# Nanobody design against a bacterial acyl carrier protein

Target, a bacterial acyl carrier protein: MTDLKNELRSLIVEALRLNQPPESIPENNLTATLGLDSINSLELLILVEDHFKIRINDEDLSVALVDSLDVLSNYITGKLLLPSQDSGEAEVGAII

Starting nanobody, numbered sequentially like the target: QVQLQESGGGLVQAGGSLRLSCAASGSIVSKAWMTWYRQAPGKQREWVATMLTDGKTIYASSVEGRFTLSRDNAKNTVYLQMNSLKPEDTAVYYCNLAEGFTQYWGQGTQVTVSS

This is the structural model for those sequences.
Amino acid sequence: MTDLKNELRSLIVEALRLNQPPESIPENNLTATLGLDSINSLELLILVEDHFKIRINDEDLSVALVDSLDVLSNYITGKLLLPSQDSGEAEVGAII
Amino acid sequence: QVQLQESGGGLVQAGGSLRLSCAASGSIVSKAWMTWYRQAPGKQREWVATMLTDGKTIYASSVEGRFTLSRDNAKNTVYLQMNSLKPEDTAVYYCNLAEGFTQYWGQGTQVTVSS
Repeated sequence: MTDLKNELRSLIVEALRLNQPPESIPENNLTATLGLDSINSLELLILVEDHFKIRINDEDLSVALVDSLDVLSNYITGKLLLPSQDSGEAEVGAII
Repeated sequence: QVQLQESGGGLVQAGGSLRLSCAASGSIVSKAWMTWYRQAPGKQREWVATMLTDGKTIYASSVEGRFTLSRDNAKNTVYLQMNSLKPEDTAVYYCNLAEGFTQYWGQGTQVTVSS
């Protein structure tokens, strides 16, 4: 969880092209603090998908998802535990 | 127009329980992300719990195991069951409805936990 949030902070700095270190990224209120809008939020989520090799469902494209490292990290963890059907979902113990 | 009405707050002794309600109109709770935040005086707003559209729930570590989200689609309402309350849970609790990158806030309901 801690390492995941640190990875997310680095992705946020990259996605938003910030001139501040990852450790300076706050845990909450990211939309107001970092000026996230629908465009740069989608850029962030694309980087998240590529980095973690997950797919974020269209119905999950929510401002709530990008506003908190707690929410985003828990969402990613859930996706990593329940991989997509394209990745051999029927072999739970054998794949993990 | 989307409107959210929180209710169920009040004064309770430590160890007690409360159930908060957030009734929505103008949008459908099962088609949105429903989130509870809380804010104590002089502190930043803190994430508490979120229900995704498929009903999956995620919780802040400070409340996991004590708080439970649920949803009644027929009443278009989400609930936050708060058990084993602590003085540190004292705050105004806000309901949030997020449809894509548009969000709506309720006016909040006060929860006060006395020691």

Every structure and binding outcome here comes from computation rather than experimental measurement.

## Around CDR3

What do A98V, G100R and F101Y do to the nanobody's CDR3? The design comes out behind the starting sequence, our first baseline, in the prediction. Originally, A98 grazes target S62, V63 and A64, G100 makes a backbone hydrogen bond with target V63, and F101 lies against target S38, S41, L42 and L61 to V63. The edited nanobody cannot be placed reliably, so no single edit can be blamed.

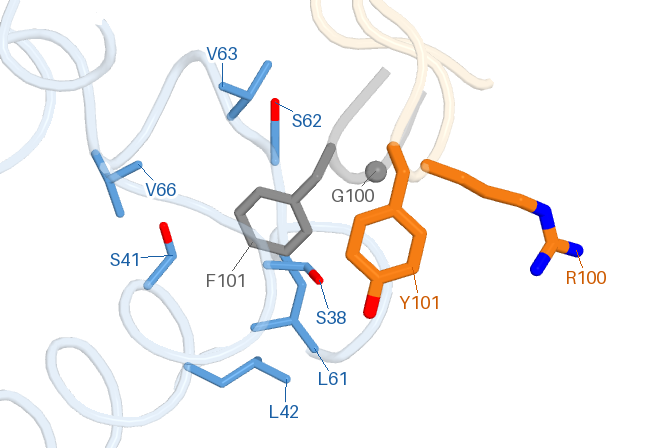
F101Y and G100R, laid onto the earlier pose near target S38, L42 and V63, with old side chains gray, new ones orange and target residues blue. In every panel, a dashed line is a polar contact in that particular model; the text follows the consensus of the predictions, so the two can differ.

How does K56Q in CDR2 fare together with A98W and G100N? This design also lands behind in the prediction. Binder K56 only brushes target G78 in the baseline, while positions 98 and 100 sit by target V63. Added bulk might crowd that spot, but the new binding position is too uncertain to tell.

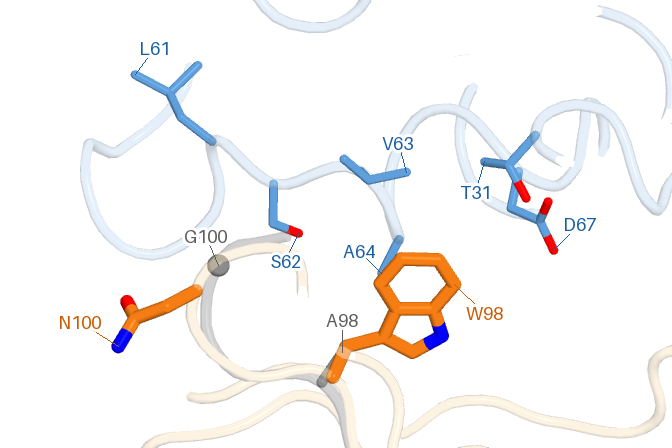
A98W and G100N near target S62, V63 and A64.

What about T53I in CDR2 with F101M? In the prediction, the pair comes out ahead. Binder T53 skims target E59 and D60, whereas the more hydrophobic I53 rests against E59. Flexible M101 keeps the phenylalanine's contacts apart from target L61, and framework Y37 gains a hydrogen bond to target D67. Either edit could be responsible, and both enter the baseline.

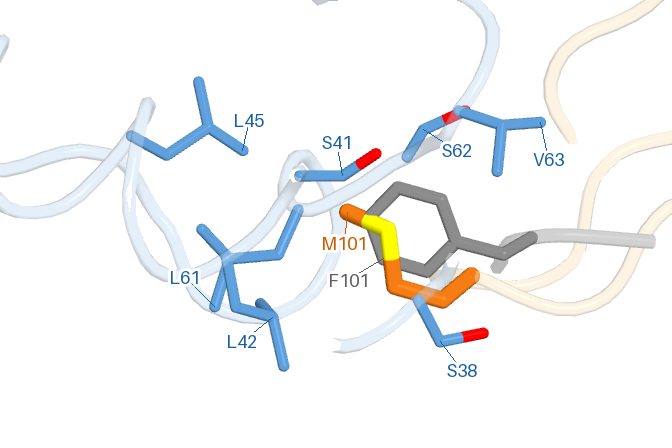
F101M among target S38, S41, L42 and V63.

What happens with G100L alone? It falls far behind in the prediction. Binder G100 bonds backbone to backbone with target V63, but the leucine version has no dependable pose. A branched, hydrophobic side chain may fit poorly so close to the target's main chain.

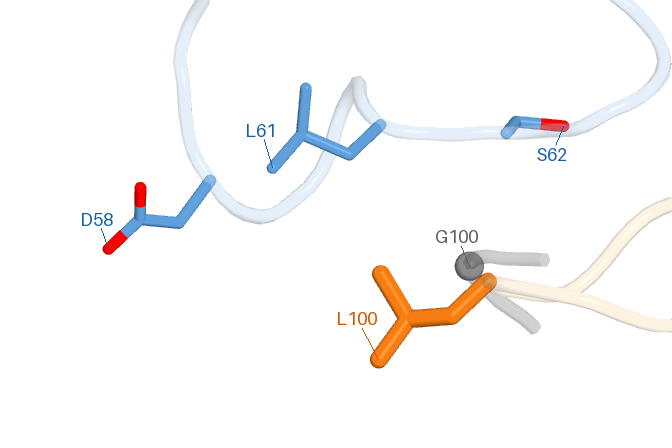
G100L beside target D58, L61 and S62.

## The CDR2 and CDR3 contact patches

How does the nanobody respond to K56P? The prediction puts it far behind. In the current baseline, binder K56 hydrogen-bonds to target N74. Proline cannot donate that bond and also restricts the backbone, and either effect could explain why no convincing complex emerges.

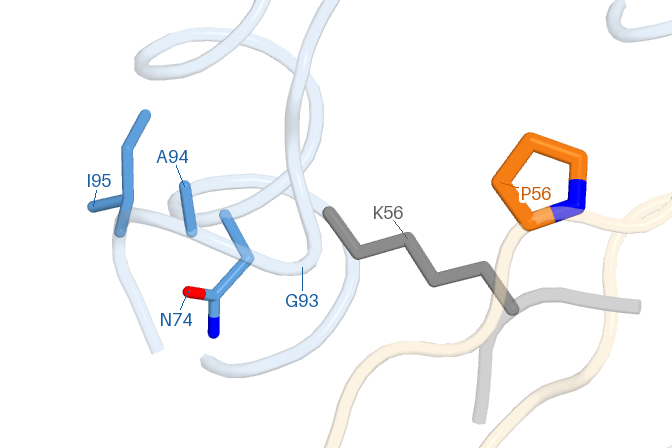
K56P with target N74, G93, A94 and I95.

Where do I53L, M101L and Q103H lead? Together they come out far behind in the prediction. In the baseline, binder I53 meets target E59, M101 occupies the patch around target L42, and Q103 leans on target V63. The leucine edits preserve hydrophobic character, yet the model finds no trustworthy arrangement, leaving the cause unexplained.

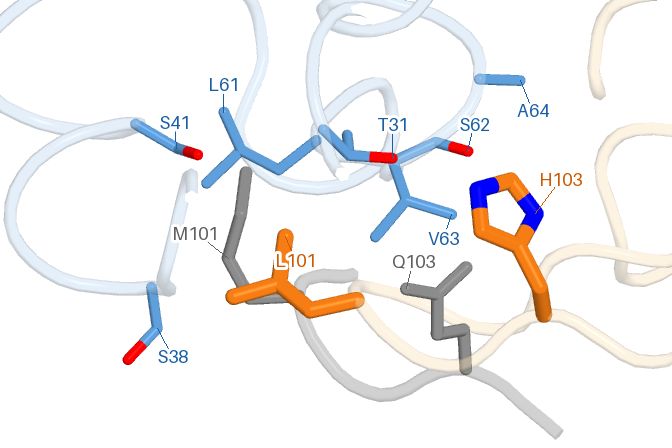
M101L and Q103H near target S38, S41 and V63.

What follows from D54S, I58V and M101W? This design moves ahead in the prediction. Binder position 54 makes no lasting contact before or after, though serine removes a negative charge near an acidic target. V58 keeps target V71 and N74 and adds D70, and the broad W101 ring regains target L61. Binder T50 now meets target V71, while binder W33 loses a hydrogen bond to target D60. Fuller surface coverage may explain the gain, but no edit is isolated, and all three join the baseline.

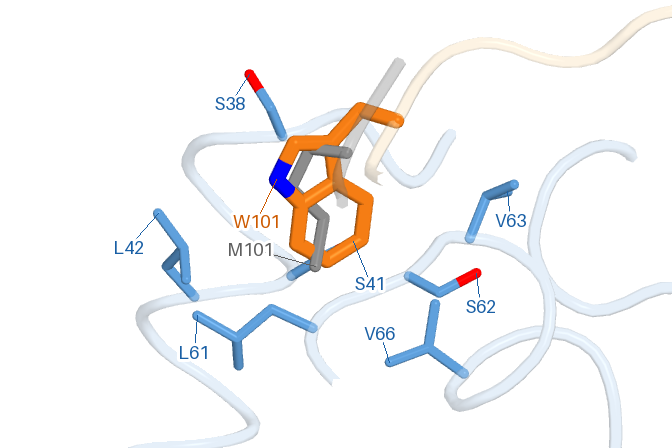
M101W among target S38, L42, L61 and V63.

What is the effect of T50N in CDR2? The design drops far behind in the prediction. Binder T50 sits against target V71, whereas N50 only grazes A64 and V71. Binder K56 also loses its hydrogen bond to target N74, and V58 parts from target D70. Threonine's compact shape and methyl group probably suit this nonpolar spot better than an amide does.

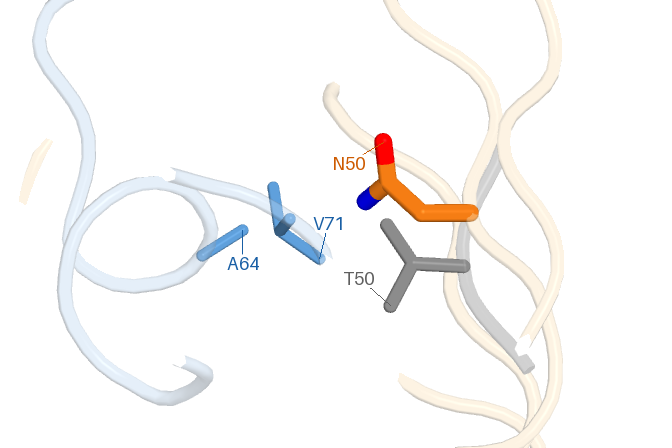
T50N beside target A64 and V71.

## CDR1 and the tip of CDR3

What does W33F in CDR1 do? It comes out ahead in the prediction and becomes part of the baseline. Binder F33 keeps the tryptophan's contacts with target D60, S62, A64 and L65, giving up V71. A lost contact does not explain the gain, but the smaller, wholly nonpolar ring may fit more comfortably.

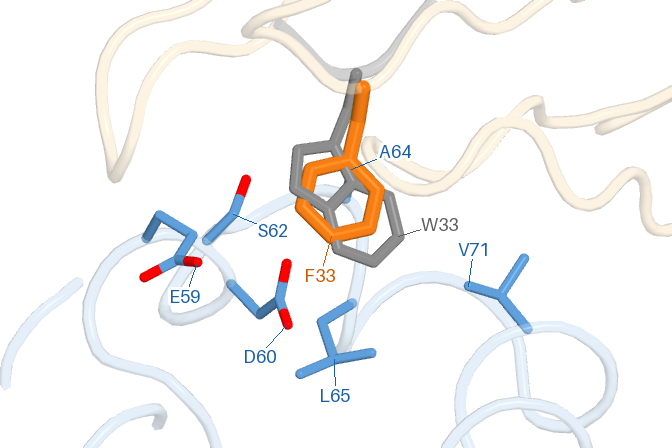
W33F among target D60, S62, A64, L65 and V71.

And W101H? This edit leaves the design far behind in the prediction. Binder W101 spans target S38, S41, L61, S62 and V63, while the histidine version cannot be positioned with confidence. Its ring is probably too small and polar for this partly hydrophobic patch.

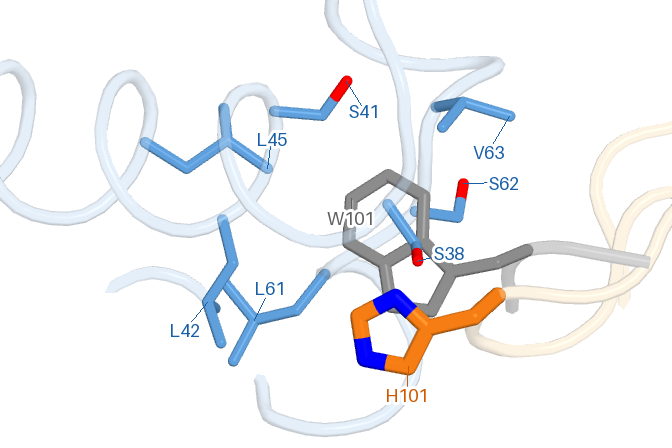
W101H near target S38, L42, L61 and V63.

What if F33W and W101F restore both original rings? The result is behind the baseline in the prediction. Binder W33 regains target V71 and F101 adds target L42, but K56 loses target N74 and G100 loses a backbone hydrogen bond to target S62. Tryptophan at 33 has already trailed phenylalanine in a direct comparison, so F101 need not be the cause.

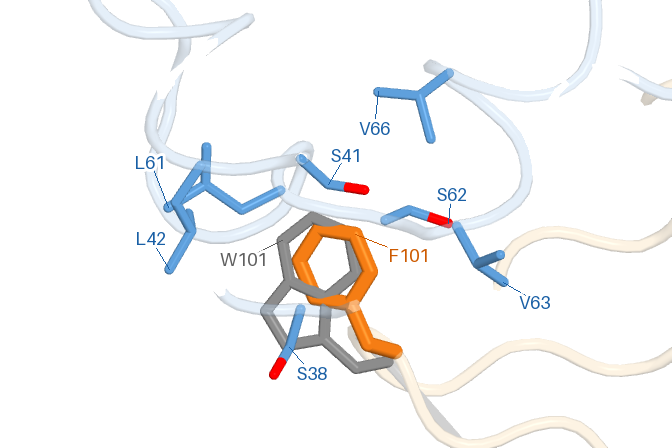
W101F among target S38, L42, L61 and V63.

How do K56N, V58L and W101Y fare? They come out far behind in the prediction, and the pose shifts. Binder N56 no longer holds target N74, and L58 trades target D70 for Y75. Y101 hydrogen-bonds to target S38, including its backbone, and touches D37 and V63, but leaves S41, L61 and S62.

Binder L52 gains target D60, while binder Y37, W47 and G100 lose their links to target D67, N28 and S62, respectively. The new bonds apparently do not make up for the disruption.

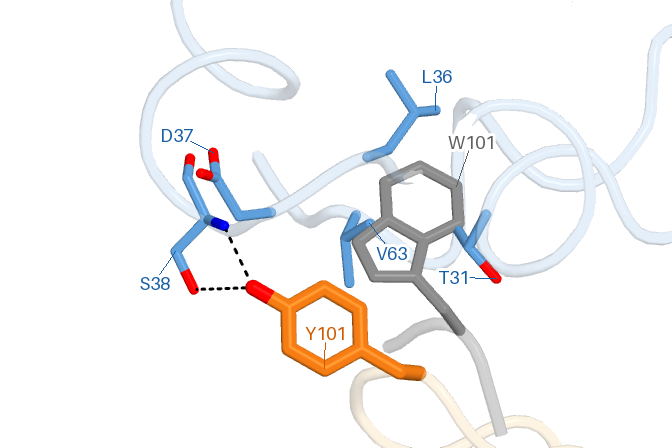
W101Y near target D37, S38 and V63, with the old binder laid onto the new pose.

## Along the target's D60 to Y75 stretch

What comes of I53V with G100E? The prediction places this design behind. The shorter binder V53 only skims target E59 and D60, and K56 loses target N74. E100 keeps the backbone hydrogen bonds to target S62 and V63, so these do not strictly require glycine. Reduced contact at 53 or added negative charge at 100 could account for the setback.

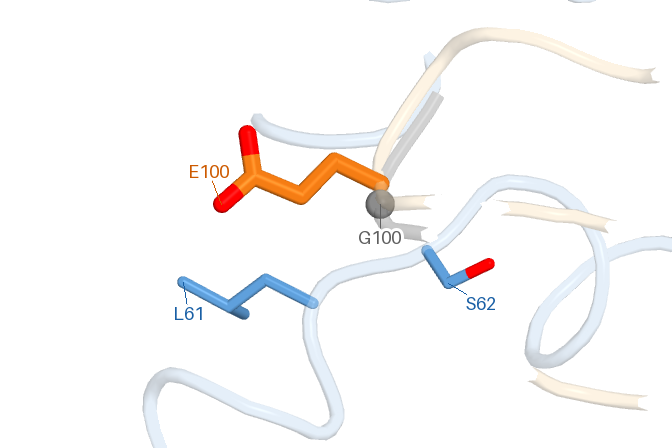
G100E beside target L61 and S62.

What do T50L and L52S do in CDR2? Together they finish far behind in the prediction. Binder L50 keeps target V71 and adds A64, but S52 loses the leucine's contact with target Y75, and I53 separates from target E59. Removing hydrophobic cover from Y75 is a plausible cost, though extra bulk at 50 may also matter.

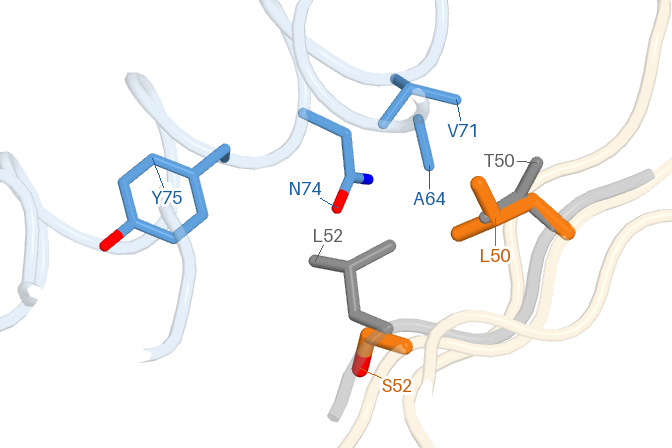
T50L and L52S with target A64, V71, N74 and Y75.

How about T50E, L52W and Q103E? This design comes out far behind in the prediction. Binder E50 touches target A64 as well as V71, W52 extends from target Y75 to V71 and N74, and E103 stays on target V63. Binder K56 loses target N74. The glutamates put charge against nonpolar residues on an already acidic protein, which may outweigh the wider contact.

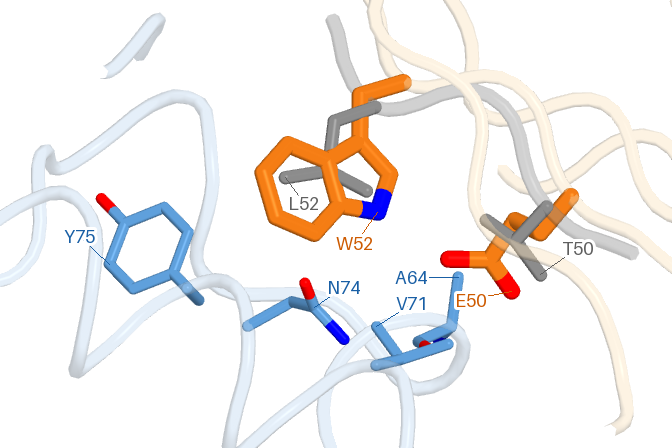
L52W and T50E with target A64, V71, N74 and Y75.

What happens when F33Y accompanies W101M? In the prediction, the pair falls far behind. Binder Y33 keeps the phenylalanine's contacts and adds a hydrogen bond to the backbone of target D60. M101 exchanges target L61 for L42, and binder I53 loses target E59. Methionine appeared in an earlier baseline, so it is tolerated in some settings, and the contacts do not settle which edit costs more.

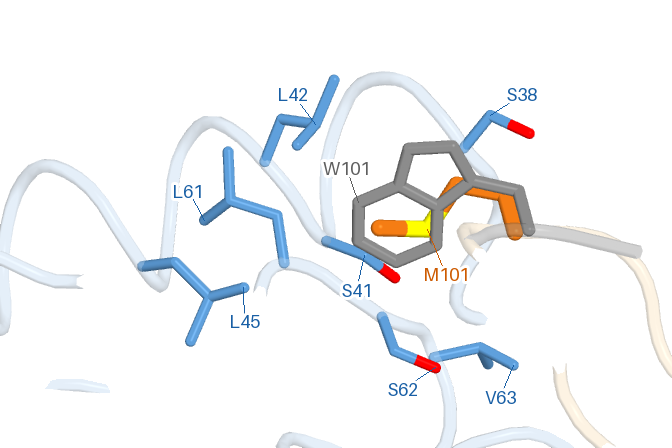
W101M among target S38, L42, L61 and V63.

## What this target wants from a binder

The best design carries W33F, T53I, D54S, I58V and F101W. It comes out far ahead of the starting nanobody in the prediction, with a confidently modelled interface.

Its sequence: QVQLQESGGGLVQAGGSLRLSCAASGSIVSKAFMTWYRQAPGKQREWVATMLISGKTVYASSVEGRFTLSRDNAKNTVYLQMNSLKPEDTAVYYCNLAEGWTQYWGQGTQVTVSS

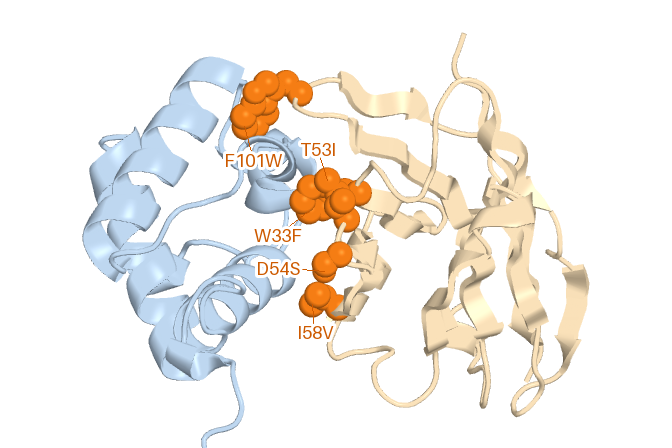
The final complex, with the target pale blue, the binder pale orange and side chains that differ from the start as orange spheres.

The predictions favor a large hydrophobic side chain at binder position 101, with tryptophan covering target S38, S41 and L61 to V63. Beside it, they favor G100, whose backbone bonds to target S62 and V63, while Q103 rests on V63. At binder position 33, phenylalanine is preferred over tryptophan against target D60, S62, A64 and L65.

In CDR2, the favored set is compact T50 and V58 against target V71, hydrophobic L52 on target Y75, I53 on target E59, and K56 reaching target N74. Framework W47 meets target N28, S68, D70 and V71, and framework Y37 hydrogen-bonds to target D67, though neither is tested by an edit.

The single edits the predictions argue against are T50N, K56P, G100L and W101H. Added negative charge also looks unpromising, although it is only tried alongside other edits. Extra contacts or hydrogen bonds do not guarantee better predicted binding, especially when existing ones are lost elsewhere.